A binder for this site had to cover a greasy helical surface while also satisfying the charged side chains and exposed backbone around it. The target was a homing endonuclease from Jimgerdemannia flammicorona, or possibly one domain of it, and the binder was a 125-residue nanobody. All the structures and binding outcomes here came from computation, and none was measured.

Target sequence: MGVKLIPEGHIMYLLLSPIALAHWIMSDGQSHGNLGLFLCTHSFSIPDVVRLMNVLMVRYNLDCTLRMDHGKYPMIYIQARSMPKLQTIVSSYMDPSMLYKIQHIPPKMSISLSLE

Starting nanobody: QVQLVESGGGSVQAGGSLRLSCAASGNTSSILSMGWFRQGPGKEREGVASIIIDDGDTYYTDSVKGRFTISQDNAKNTIYLQMNSLKPEDTAMYFCAGLVLTYYDGDDLTLKRYWGRGTQVTVSS

A model of the two together, with the target as the first chain:
């Protein structure tokens, strides 16, 4: 059984190390076109997903939102602006062939680029 | 809308103690978690401690474990951070934050992080 998320929040904080986060990204991460990163949380209840988001936001200071896939399955979306920080946390623990999942090309904010 | 107001900051010598409070007002029933972040001089903001409102589960960053305690008083919609054995490196602006459910229609939902204005903690050696 791989390192999966634990139901109790304080244990999640202890077990969601940079290494564990890297493995979660490699297993269940889905790049959003060089913007942010979706993390699949299909098997978790909303309270458990909130605990996971709290770890990401508090331990790692990552900006996250919660989205529903097909109206049924919660997914955590790590915002594009947090991707450089995410890269510093996890890149050394990821297989080089999977680094594409966290590649990020930020939109230029001062030049007023088209969005989405 | 949710408003968060911190209090209890100040100056103290190393080894001392302070207690921060954060009172929430507005649509407080939608708050799912609350916590403390801090930003020291020239540093990025970092998480310090958090609590899940529903069940009281807590988290602490490694540098404060055993010294800081987060707690809640649900009747007052308030969380606290008891800070003991303070060190000069704990010097920072401390911000209260809340994770709030701002939208839900049965299919889609939005969680948004709300911030207080911060309270300064200064620890002199």
């Amino acid at each position: 059984m791989g390192v999966k998320l634990i139901p109790e929040g304080h244990i999640m904080y202890l077990l969601l190390s940079p290494i564990a986060l890297a493995h979660w990204i490699m297993s269940d991460g889905q790049s959003h076109g060089n913007l942010g990163l979706f993390l699949c949380t299909h098997s978790f209840s909303i309270p458990d997903v909130v605990r996971l988001m709290n770890v990401l936001m508090v331990r790692y200071n990552l900006d996250c939102t919660l989205r529903m896939d097909h109206g049924k399955y919660p997914m955590i979306y790590i915002q594009a602006r947090s991707m450089p920080k995410l890269q510093t946390i996890v890149s050394s623990y990821m297989d080089p062939s999977m680094l594409y999942k966290i590649q990020h090309i930020p939109p230029k904010m001062s030049i007023s680029l088209s969005l989405e | 809308q949710v408003q968060l107001v911190e209090s209890g900051g100040g100056s103290v010598q190393a080894g001392g103690s302070l207690r921060l409070s954060c009172a929430a007002s507005g649509n407080t029933s939608s708050i799912l978690s609350m916590g403390w972040f801090r930003q020291g001089p020239g540093k990025e903001r970092e998480g310090v401690a958090s609590i899940i409102i529903d069940d009281g589960d807590t988290y602490y960053t490694d540098s404060v474990k055993g010294r800081f305690t987060i707690s809640q008083d649900n009747a007052k919609n308030t969380i606290y951070l008891q800070m003991n054995s303070l060190k000069p490196e704990d010097t920072a602006m401390y911000f209260c934050a809340g994770l709030v459910l701002t939208y839900y229609d049965g299919d889609d939902l939005t969680l948004k992080r709300y911030w207080g204005r911060g309270t300064q903690v200064t620890v002199s050696s």

Numbering runs sequentially along each chain, with no antibody scheme. Initially, the binder's CDR1 and CDR2 lay against the target's V50, R51 and N54, its framework covered the target's M57 and V58, and its CDR3 reached the strand around the target's L66. Each candidate was compared with the parent sequence, meaning the best design up to that point.

The first candidate was I52W, in CDR2, where isoleucine had packed against the target's helical R51 and N54. With I52W in place, the binder was predicted to outperform the parent sequence. Tryptophan kept both contacts and added the target's V50, which the binder's L111 now reached too. Better burial of that valine may have helped. The change was kept.

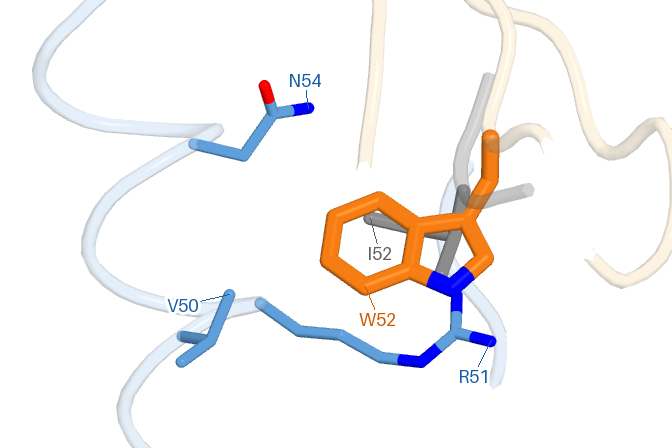
I52W beside the target's V50, R51 and N54, with the old side chain in gray, the new one in orange and target residues in blue. Each close-up shows one of several predicted models, with close polar atoms joined by dashes; some don't hold up in repeat predictions, and the text doesn't count them.

Next came L109F, T110E and L111I in CDR3. The old L109 and T110 had only grazed the target's strand, while L111 had rested on the target's V50, M53 and L66. These substitutions enhanced predicted affinity and were carried forward. F109 packed against the target's I46, L66, M68 and P74, and E110 formed a salt bridge with its R67. F109 and I111 also made backbone hydrogen bonds to the target's M68 and L66, respectively, although the binder's S33 lost its bond to the target's N54. CDR3 seemed to have paired with the strand, but no single change could be credited.

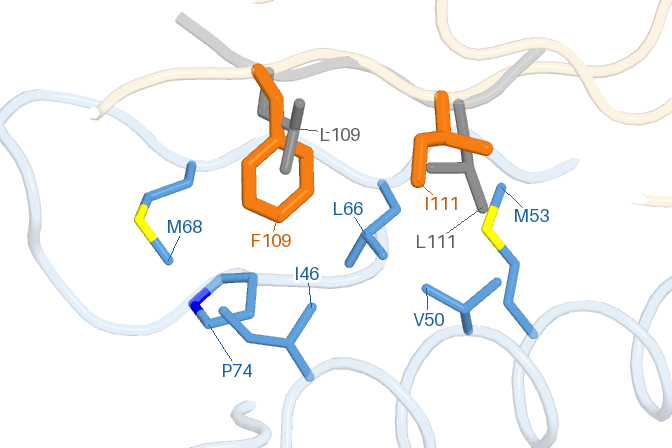
L111I and L109F with the target's I46, V50, M53, L66, M68 and P74.

D57L replaced a CDR2 aspartate that had formed a salt bridge with the target's R51. Our calculations indicated that it was roughly neutral toward complex formation, so the parent sequence stood. Leucine leaned on the target's G9 instead. Either that packing compensated, or the bridge was dispensable while the binder's D55 also faced R51.

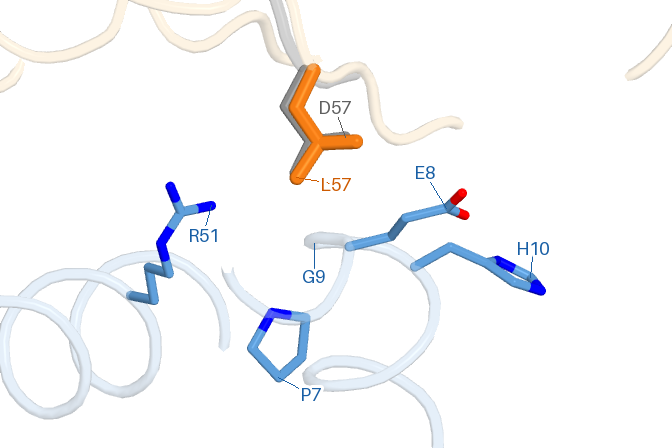
D57L with the target's P7, E8, G9, H10 and R51.

The following candidate combined S33R, D57S and D108Q. In CDR1, S33 had brushed the target's N54, and D57 had paired with its R51. In CDR3, D108 had touched the target's M68 and D69 and hydrogen-bonded to its H70 and G71 backbone. Where these changes were made, predicted affinity fell sharply, and they were dropped. No reliable complex emerged. Arginine may have been crowded at position 33, but the changes could not be separated.

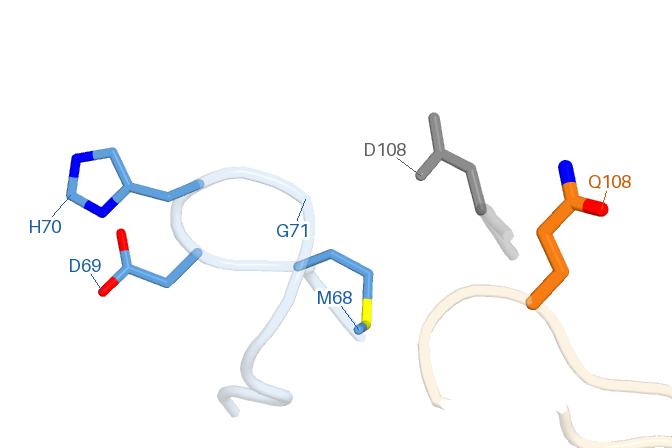
D108Q with the target's M68, D69, H70 and G71.

D54S altered a CDR2 aspartate that had only skimmed the target's R51. Predicted binding stayed about where it was, as did the parent sequence. Serine made no lasting target contact, suggesting that this position contributed little.

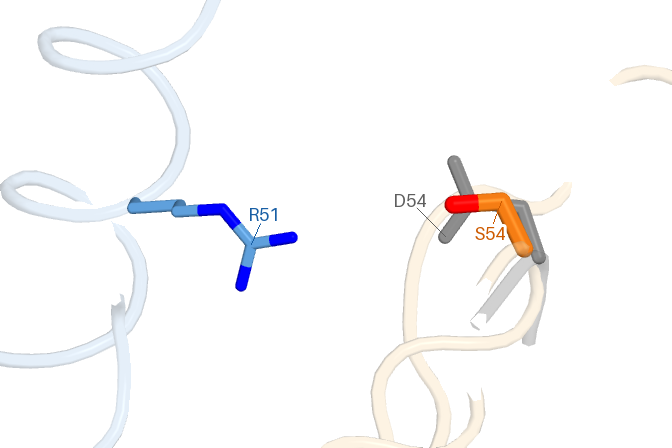
D54S near the target's R51.

K112D reversed the charge of a CDR3 lysine in light contact with the target's M53, C64 and T65. With it in place, the modelled binder underperformed the parent sequence, and it was discarded. Aspartate packed on the target's T65, but the binder's E110 lost that contact and its R113 lost a hydrogen bond to the target's M57 backbone. Another acid near E110 may have unsettled the loop.

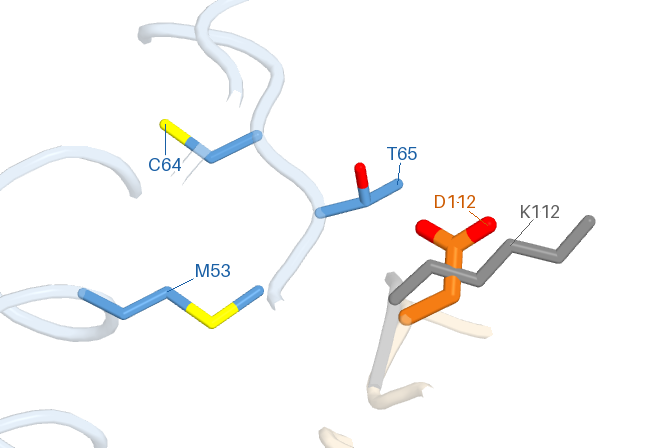
K112D with the target's M53, C64 and T65.

W52V shrank the CDR2 residue lying across the target's V50, R51 and N54. The substitution enhanced predicted affinity and joined the parent sequence. Valine scarcely touched those three, but the binder's L32 now packed on V50, its S50 packed on N54, and its S33 regained the hydrogen bond to N54. Since both enlarging and shrinking this position had helped, in different backgrounds, the fit of its neighbours probably mattered more than its own bulk.

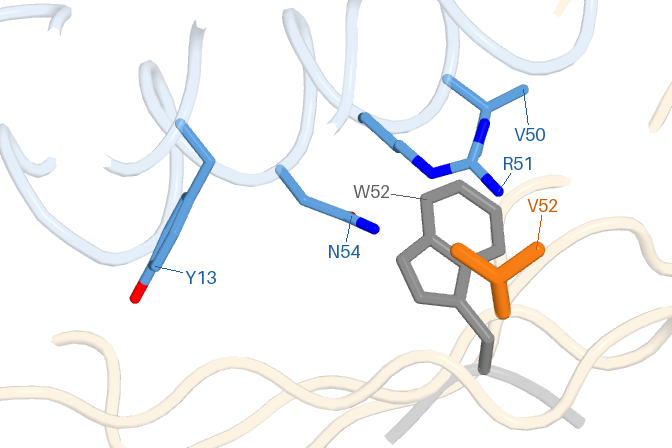
W52V with the target's Y13, V50, R51 and N54.

D108H replaced the CDR3 aspartate that sat against the target's like-charged D69 and hydrogen-bonded to its H70 backbone. Our calculations indicated that this disfavored complex formation, so aspartate stayed. Histidine kept both contacts without the repulsion, and the binder's D107 gained backbone bonds. However, the binder's F109 left the target's I46 and its I111 left the target's M53. That lost packing may have outweighed the gains.

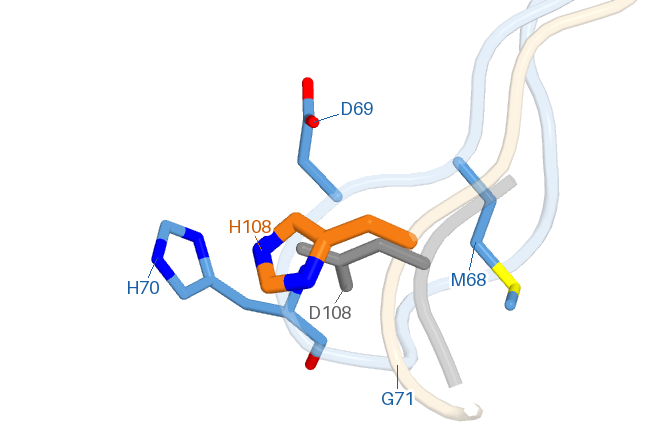
D108H with the target's M68, D69, H70 and G71.

D54S was then tried in the current parent sequence, where this CDR2 aspartate had no persistent target contact. Predicted affinity was essentially preserved, and the change was not adopted. Serine found no partner either, consistent with a position outside the interface.

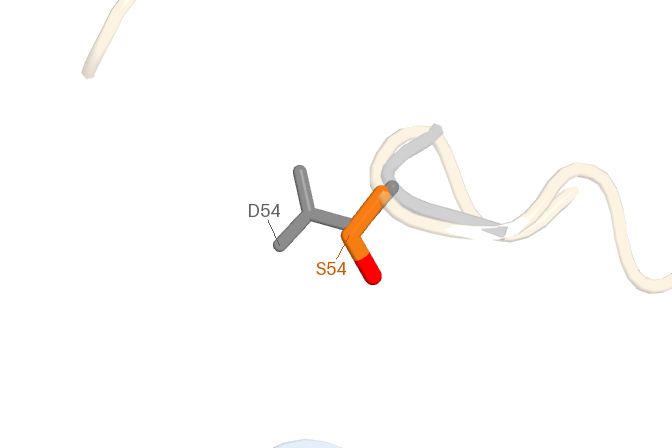
D54S, with no target residue close enough to be drawn.

L99Y changed a CDR3 leucine nestled against the target's helical M53 and M57. Predicted binding went down steeply, and the leucine was retained. There was no dependable bound structure to inspect. A rigid ring with a polar hydroxyl plausibly did not fit against the two methionines.

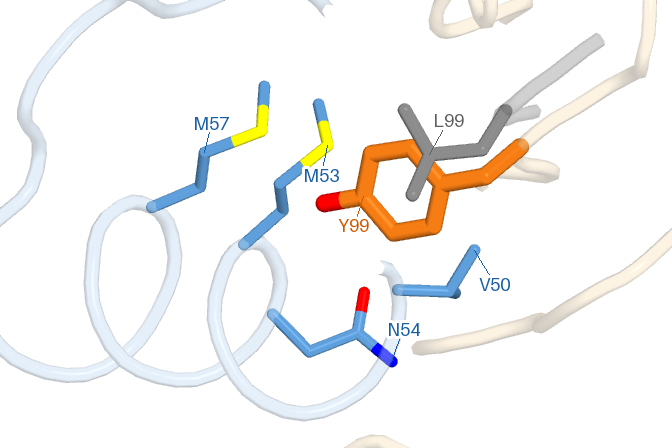
L99Y with the target's V50, M53, N54 and M57.

F109V removed the CDR3 ring that lay on the target's I46, M68 and P74. With valine there, the binder was computed to underperform the parent sequence, which was kept. Valine reached only the target's L66 and P74, and the backbone hydrogen bond to its M68 disappeared. The broad hydrophobic patch apparently needed a larger side chain.

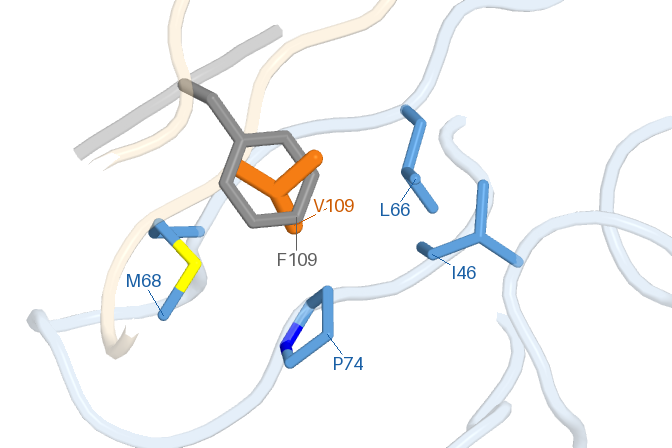
F109V with the target's I46, L66, M68 and P74.

S33G deleted the side chain of the CDR1 serine that hydrogen-bonded to the target's N54. The substitution reduced expected affinity and was set aside. Glycine just brushed the target's V50, while the binder's V52 picked up packing on the target's V50 and R51. That presumably did not repay the missing hydrogen bond or the added loop flexibility.

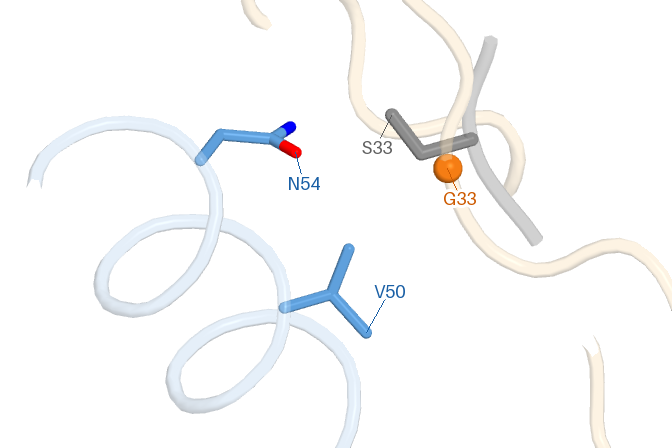
S33G with the target's V50 and N54.

Another candidate carried D57E, D107T and D108T. The binder's D57 had paired with the target's R51, D107 had grazed its M68, and D108 had contacted its D69 and H70. Our calculations indicated that the trio strongly disfavored complex formation, and it was rejected. Yet E57 kept the salt bridge, T107 gained backbone bonds to the target's H70 and G71, and T108 still bonded to H70. The binder's I111 again lost the target's M53, but the contacts did not explain so large a drop.

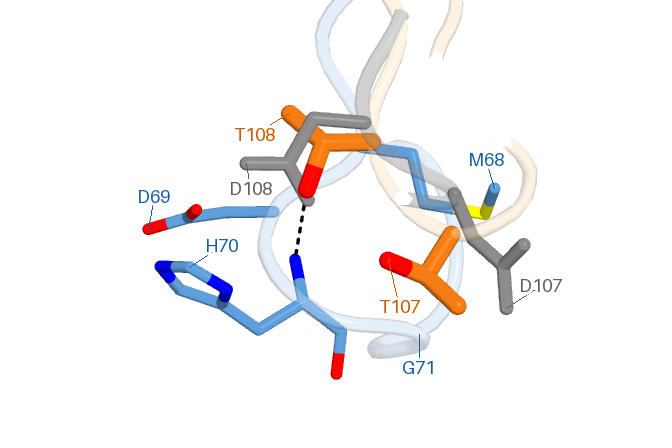
D108T and D107T with the target's M68, D69, H70 and G71.

S33L, D55Y and D57N together replaced the serine bonded to the target's N54 and both CDR2 aspartates paired with its R51. Where these changes were made, modelled affinity dropped a long way, leaving the parent sequence in place. No trustworthy complex was obtained. Losing both acids along with the serine's hydroxyl was a plausible cause, though each one's share was unknown.

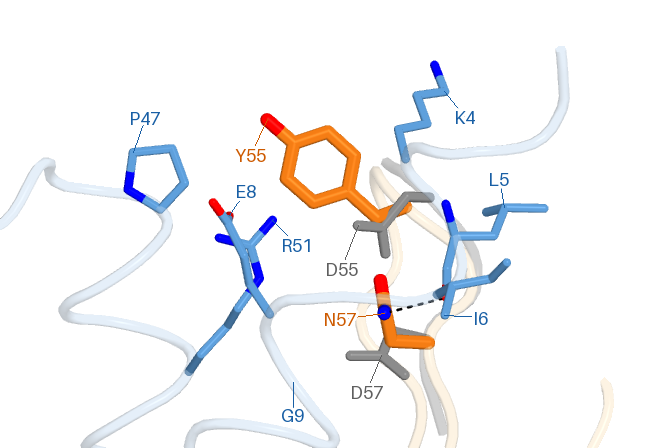
D57N and D55Y with the target's K4, L5, I6, E8, G9, P47 and R51.

D55T, L99F and K112R altered binder residues that had contacted, respectively, the target's R51, its M53 and M57, and its T65. Predicted binding went down heavily, and none of the changes was kept. The bound arrangement was too uncertain to read. A ring at position 99 was a suspect, given the tyrosine result, but the other two could also have contributed.

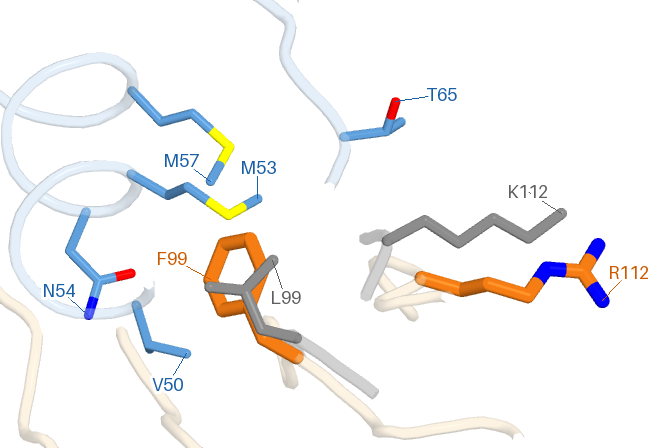
L99F and K112R with the target's V50, M53, N54, M57 and T65.

The best design overall came from the W52V candidate and differed from the start by I52V, L109F, T110E and L111I. It was predicted to bind far better than the starting nanobody, with moderate confidence in its modelled interface.

Final sequence: QVQLVESGGGSVQAGGSLRLSCAASGNTSSILSMGWFRQGPGKEREGVASIVIDDGDTYYTDSVKGRFTISQDNAKNTIYLQMNSLKPEDTAMYFCAGLVLTYYDGDDFEIKRYWGRGTQVTVSS

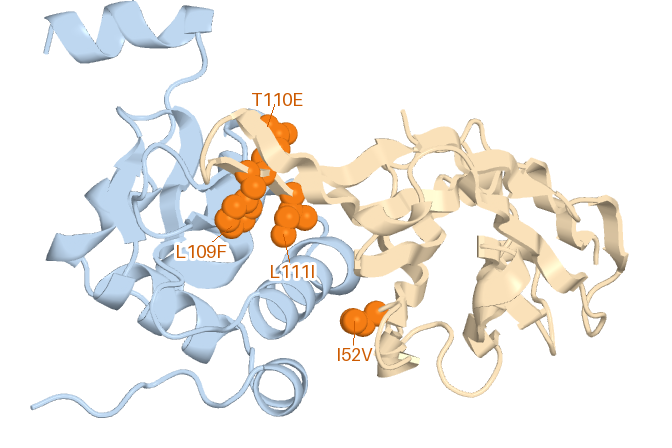
The whole final complex, with the target in pale blue, the binder in pale orange and side chains that differ from the start as orange spheres.

Overall, the predictions favored a CDR3 paired with the target's strand: a large hydrophobe at binder position 109 covering the target's I46, M68 and P74, glutamate at 110 facing its R67, and isoleucine at 111 against its M53 and L66. Of those three, only 109 was tested alone. On the helix, they favored leucine at binder position 99 against the target's methionines and serine at 33 for its N54. Valine sufficed at 52, and 54 tolerated serine. Keeping an acid opposite the target's R51 looked prudent, although the binder's D57 alone was replaceable. The binder's F37, E44, Y59 and R113 also held contacts but were never varied.

The models argued against aromatic rings at binder position 99, valine at 109, glycine at 33 and aspartate at 112. Every candidate that replaced the binder's D108 also fared worse, despite that residue's like-charged neighbour on the target.